# Reading replacements in a nanobody against an anti-sigma factor antagonist

The target is an anti-sigma factor antagonist from Methylococcales.

Target sequence: MGNAYESKRKQKETKMKFDERQEQKTIVIRPLEKRLDSYVAEELKVHMKNIVRNGHLHIVLDLSDVEFVDSSGLGAIIATLTALRPQGRLMVCGVSDNVLALFRLTRMDRLIPVMGDTDEALRAMSSE

Starting nanobody, numbered sequentially along the chain: EVQLVESGGGLVQAGGSLRLSCVASGITLGDYLMAWYRQPPGNERDWVATIFNGFTDYADSVKGRFTVSRDNAKNTLYLQMNSLEPEDTATYYCWDLEHDIWGQGTLVTVSS

Predicted structure:
Amino acid sequence: MGNAYESKRKQKETKMKFDERQEQKTIVIRPLEKRLDSYVAEELKVHMKNIVRNGHLHIVLDLSDVEFVDSSGLGAIIATLTALRPQGRLMVCGVSDNVLALFRLTRMDRLIPVMGDTDEALRAMSSE
Amino acid sequence: EVQLVESGGGLVQAGGSLRLSCVASGITLGDYLMAWYRQPPGNERDWVATIFNGFTDYADSVKGRFTVSRDNAKNTLYLQMNSLEPEDTATYYCWDLEHDIWGQGTLVTVSS
Repeated sequence: MGNAYESKRKQKETKMKFDERQEQKTIVIRPLEKRLDSYVAEELKVHMKNIVRNGHLHIVLDLSDVEFVDSSGLGAIIATLTALRPQGRLMVCGVSDNVLALFRLTRMDRLIPVMGDTDEALRAMSSE
Repeated sequence: EVQLVESGGGLVQAGGSLRLSCVASGITLGDYLMAWYRQPPGNERDWVATIFNGFTDYADSVKGRFTVSRDNAKNTLYLQMNSLEPEDTATYYCWDLEHDIWGQGTLVTVSS
């Protein structure tokens, strides 16, 4: 009874969890991970690309749970940006001091608007 | 003045290969984000490939056939296109995301 059911549930388990909500034209995606690194970067990339393929052109990536990003995690964020452009827009928000320093060092803050929180990002999306 | 100039396009038979170049002037290409896009006739620009530092990524339709690379000494971005299909017919553009500039494009026509 429980063993077959539990095995079936384990086969469907994903590594990453997300909090997602739609606000008019904008979808807000919040990874529930402390680290965006090589262990999760491919799953993040696939998830975000599916959102773009499903027709979402305005995306806010809420990094408020994220404390660390390495080059693989950064690559997944970049992949999202390039999949959206030139038609769509990506903004990030909730960026920790450590992650913001990485964004400035790599000049990502010049490519992707960095907002304080989701309310600020959503206002910026609507004023377009 | 800052410019990106694509070259290497042309007419090629299905199954053939081409190598596109994108030469930058007025800026130095470092390990910054660059990408290739293409615009098929009568359609919008579609993303093809991205390179950032050592990271590369490709659209599903070109994976395994196209390879993006760069040569910083020559200030040049490349797109190697193998096993070309008629659906690859498009004007190909390089994009420097840091400066938000595009090249003028190079036409690739793949005959069946």

Every structure and binding outcome here comes from prediction, and none has been measured.

## 1. F55R

If the binder undergoes F55R, its complex with the target is predicted to form less readily. The replacement trades an aromatic ring in CDR2 for a positive charge. Neither the starting nanobody nor this variant is placed reliably on the target, so contacts cannot explain the result. The starting sequence remains the working design.

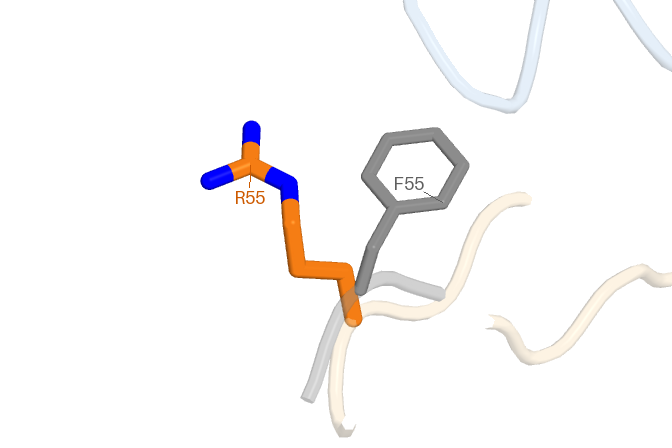
F55R, with the old binder overlaid on the new pose, the old side chain gray and the new one orange; target residues, blue in close-ups, are too distant to appear. Here and below, any dashes link polar atoms that lie close in one sampled model; the text counts only contacts that most of the models share.

## 2. D57A

Versus the working design, D57A is predicted to bind worse. Alanine removes a negative charge from CDR2. The acid may be useful, but without a dependable pose its partner cannot be named.

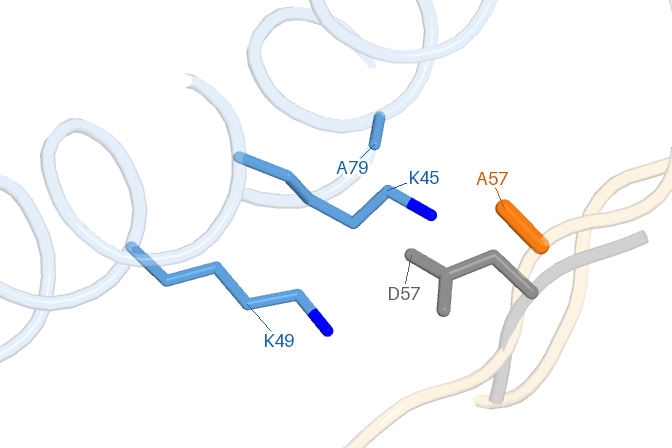
D57A beside target K45, K49 and A79.

## 3. F52Y

The model's output for F52Y is impaired binding to the target. Tyrosine adds only a hydroxyl to this CDR2 ring. Burying such a polar group can be costly, although the binder's placement is too uncertain to confirm that here.

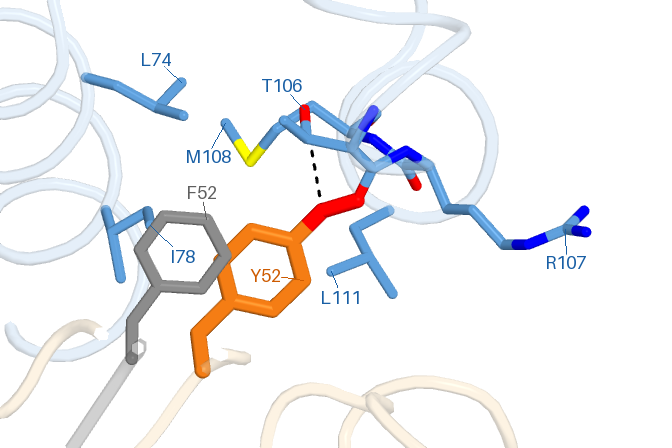
F52Y among target L74, I78, T106, R107, M108 and L111.

## 4. E98D + D100T

E98D + D100T is likely detrimental to binding, relative to the working design. One CDR3 acid becomes shorter and the other becomes neutral. The complex remains poorly defined, and neither replacement can be blamed alone.

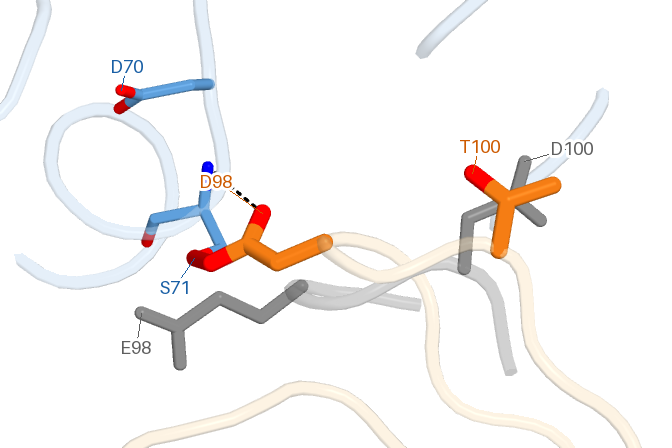
E98D + D100T near target D70 and S71, with the old binder overlaid on the new pose.

## 5. L33Y + D57Y

With L33Y + D57Y, the complex is expected to form less readily. Bulky rings replace a CDR1 leucine and the CDR2 aspartate. There are no trustworthy contacts to compare, though losing the acid has already proved unfavorable in the predictions.

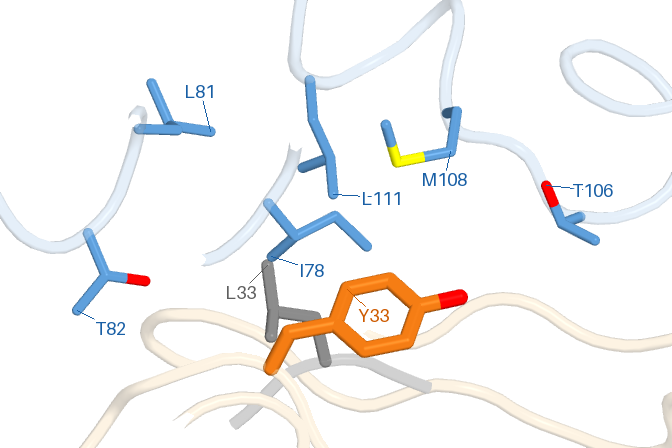
L33Y among target I78, L81, T82, T106, M108 and L111.

## 6. D57R

Compared with the working design, D57R binds worse in the model. This reverses the charge at binder position 57, and again no clear binding mode emerges.

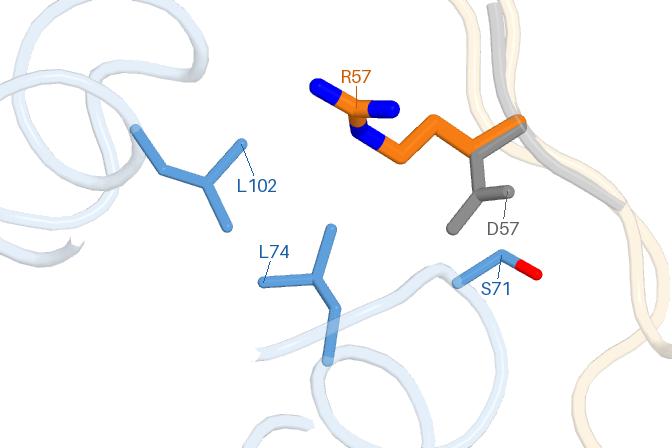
D57R near target S71, L74 and L102, with the old binder overlaid on the new pose.

## 7. D57F

For D57F, the model reports impaired binding. The pose is still unresolved, but small, positive and aromatic replacements have all fared worse, suggesting that the aspartate itself contributes. The working design is still the starting sequence.

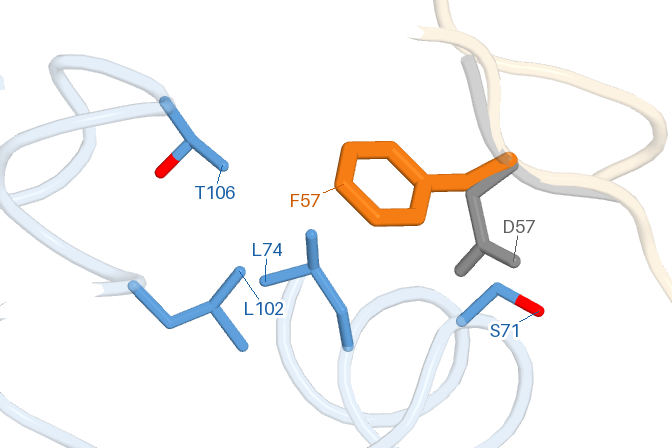
D57F near target S71, L74, L102 and T106, with the old binder overlaid on the new pose.

## 8. L97D

L97D is predicted to be beneficial for binding. The nanobody now adopts a credible pose, in which the new CDR3 aspartate forms a salt bridge with R85 in a target loop. Leucine cannot pair with a charge, so this bridge plausibly helps anchor the binder. L97D enters the working design.

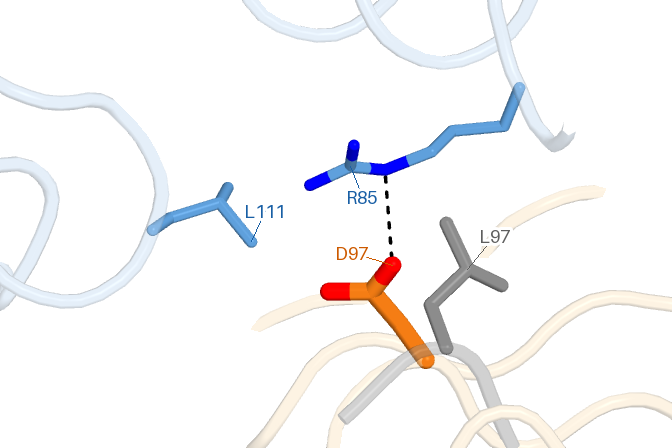
L97D beside target R85 and L111, with the old binder overlaid on the new pose.

## 9. Y32W

If the binder takes on Y32W, the complex is predicted to form about as readily as before. In CDR1, Y32 lies against target R110 and L111 and hydrogen-bonds to the R110 backbone. Tryptophan keeps that packing but loses the bond and reaches no new partner. Binder D60 also comes close to the like charge of target E42. The larger ring appears to bring no net benefit, and the working design keeps tyrosine.

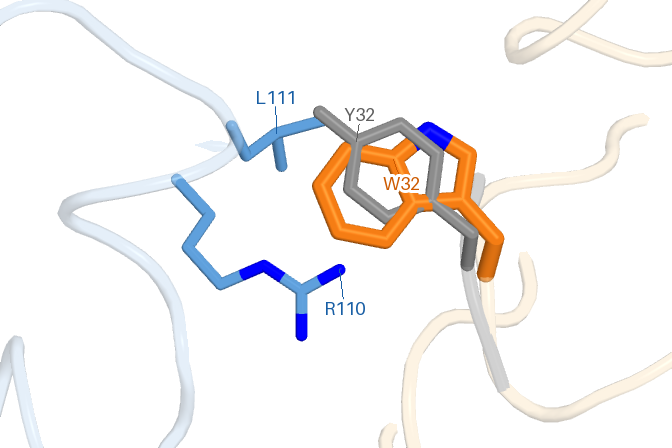
Y32W beside target R110 and L111.

## 10. Y32D + F55D

Versus the working design, Y32D + F55D is computed to bind far worse. Binder Y32 had rested on target R110 and L111, and binder F55 on target I78. With both rings replaced by short acids, the pose is no longer reliable. Lost nonpolar packing is a reasonable explanation, but the two effects cannot be separated.

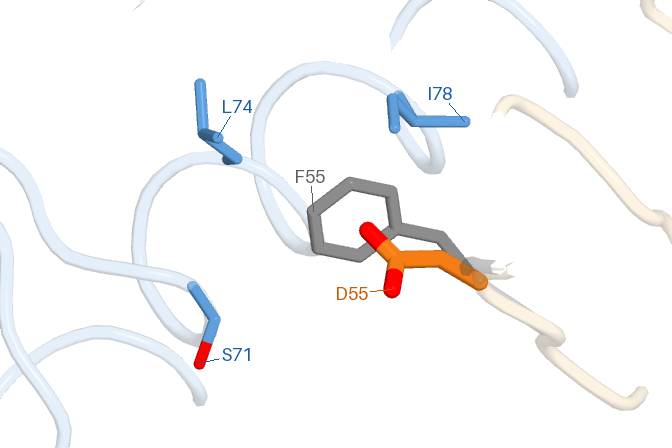
F55D near target S71, L74 and I78, with the variant overlaid on the earlier pose.

## 11. F55L

Modelling F55L gives impaired binding to the target. The phenylalanine touches target I78, whereas the leucine variant has no well-defined placement. Hydrophobicity alone seems insufficient here, and the ring's size or flat shape may matter.

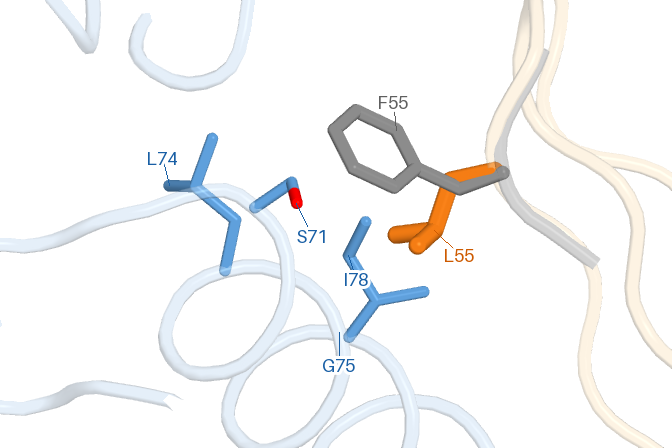
F55L near target S71, L74, G75 and I78, with the variant overlaid on the earlier pose.

## 12. T50N

T50N is expected to be strongly detrimental to binding. Binder T50, in CDR2, hydrogen-bonds to T82 on a target helix. Asparagine can also form hydrogen bonds, yet the pose becomes uncertain, which suggests that threonine's reach and branched shape are important.

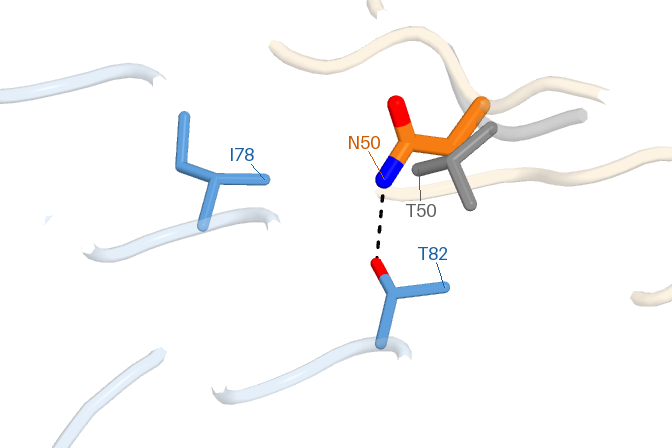
T50N beside target I78 and T82.

## 13. T50R

With T50R, the complex is predicted to form far less readily. A long, charged side chain replaces the partner of target T82, and no convincing pose remains. As with asparagine, a larger residue may not fit this close contact. The working design still carries only L97D.

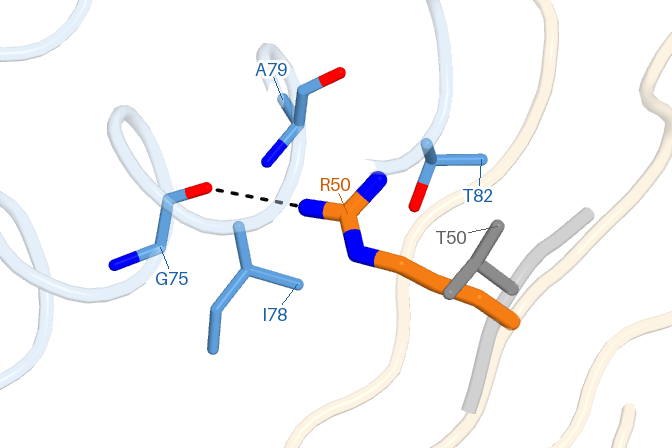
T50R beside target G75, I78, A79 and T82.

## 14. W95D + D97Y

Against the working design, W95D + D97Y is predicted to bind better. Previously, binder W95 leaned on target R85 while binder D97 formed the salt bridge. Now D95 supplies that bridge, and Y97 packs against target T82, R85 and L111. The acid and the aromatic ring have effectively swapped places in CDR3.

Neighboring loops adjust too. Binder Y32 gives up packing on target R110 for packing and a backbone hydrogen bond at R107. Binder L33 gains target I78, while binder F52 loses target R107 and L111. Keeping the charge pair while broadening CDR3 packing may explain the gain, but the credit belongs to the pair. Both replacements are carried forward.

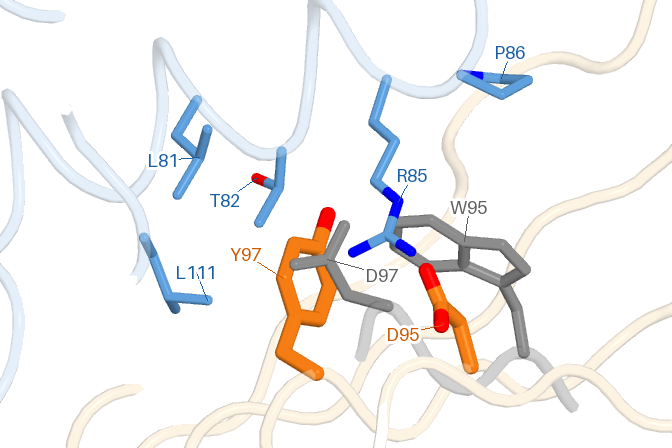
W95D + D97Y among target L81, T82, R85, P86 and L111.

## 15. T50K + F55M

The model's output for T50K + F55M is severely impaired binding. Binder T50 had both bonded to and packed against target T82, while binder F55 covered target G75 and I78. The variant cannot be positioned with confidence. This agrees with the earlier losses at both positions, without showing which replacement costs more.

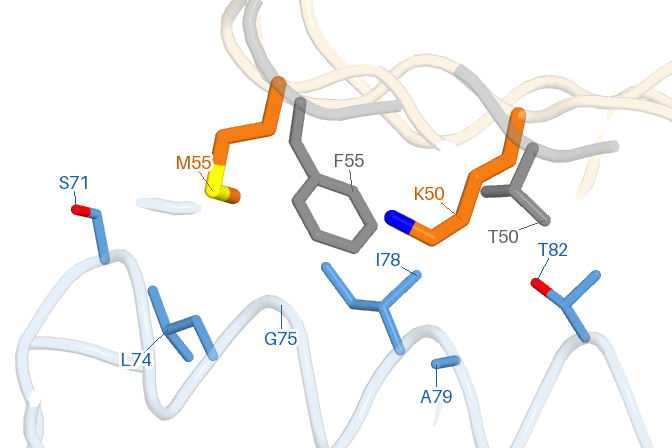
T50K + F55M beside target S71, L74, G75, I78, A79 and T82.

## 16. N53L

N53L is predicted to be detrimental relative to the working design. This CDR2 asparagine has no consistent target partner, and leucine gains contact with target T106. Meanwhile, binder F52 exchanges target M108 for L111. That shift may outweigh the added packing, though the contacts do not settle the cause. Asparagine stays.

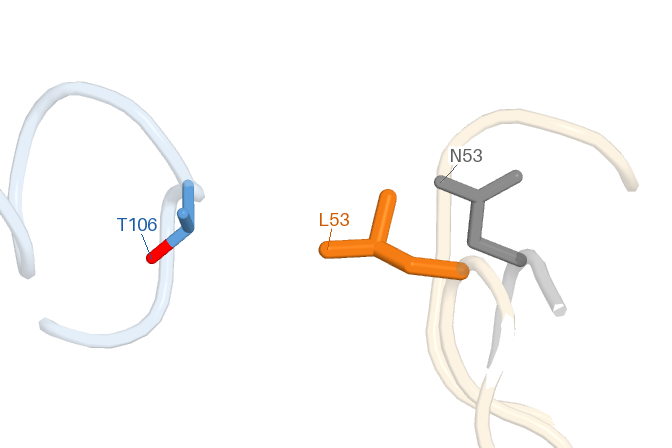
N53L beside target T106.

## 17. Y32W

If the current working design undergoes Y32W, its complex is expected to form more readily. Tyrosine had hydrogen-bonded to the backbone of target R107 and packed against R107, M108 and L111. Tryptophan retains this packing, extends it to target R110, and bonds to the backbone of target T106 instead.

The same replacement was neutral in variant 9. The intervening W95D + D97Y appears to have positioned CDR1 where the larger ring is useful, so a neutral replacement can merit another test once its surroundings change. Y32W joins the working design.

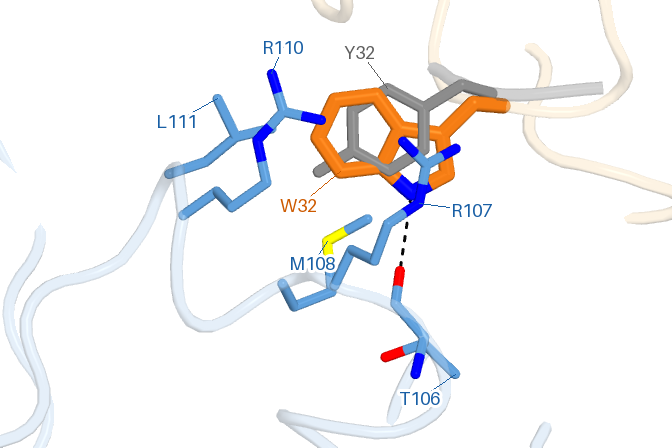
Y32W among target T106, R107, M108, R110 and L111.

## 18. E98P

Versus the working design, E98P binds far worse in the prediction. The CDR3 glutamate forms a salt bridge with target R107, which proline exchanges for contact with target L111. Binder W32 also loses its bond to target T106 and its packing on M108, and binder L33 loses target I78. Both the missing charge and proline's constrained backbone could contribute. Glutamate is retained.

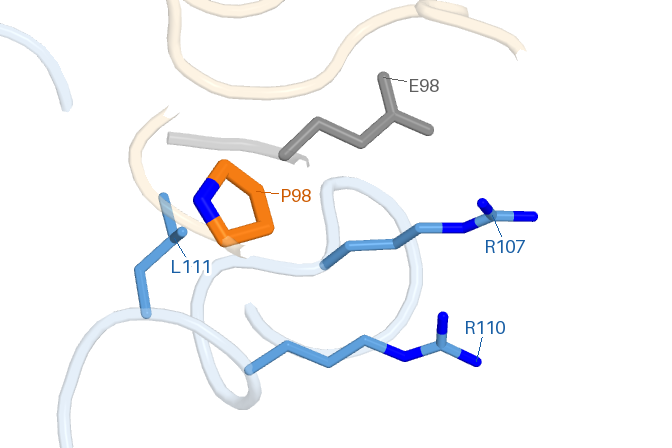
E98P beside target R107, R110 and L111.

## What the predictions favor

The best design is variant 17, carrying Y32W + W95D + L97Y relative to the start. It is predicted to bind far better than the starting nanobody, with moderate confidence in its interface.

Final sequence: EVQLVESGGGLVQAGGSLRLSCVASGITLGDWLMAWYRQPPGNERDWVATIFNGFTDYADSVKGRFTVSRDNAKNTLYLQMNSLEPEDTATYYCDDYEHDIWGQGTLVTVSS

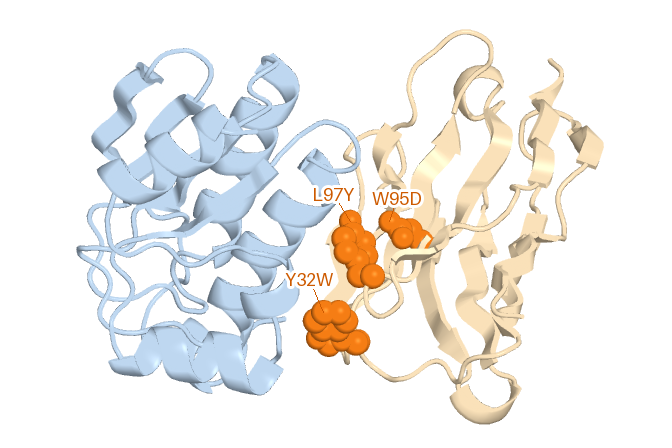
The whole final complex, with the target pale blue, the binder pale orange and the side chains of Y32W + W95D + L97Y as orange spheres.

The predictions favor acids facing this target's basic residues. Binder D95 and D100 pair with target R85, binder E98 with target R107, binder D57 with target K45 and K49, and framework D60 with target R53.

They also favor aromatic packing on the target helix around I78 and T82 and on its stretch from T106 to L111. That means tryptophan at binder position 32, given the D95 and Y97 pair, and phenylalanines at 52 and 55, supported by L33 and framework Y37, W47 and W102. At binder position 50, a compact threonine bonding to target T82 fares best among the residues tried.

The changes to avoid are enlarging binder T50, removing the acid at 57, putting proline at 98, replacing the ring at 55, adding a hydroxyl at 52 and placing leucine at 53. A new contact is best judged together with what its neighbors lose.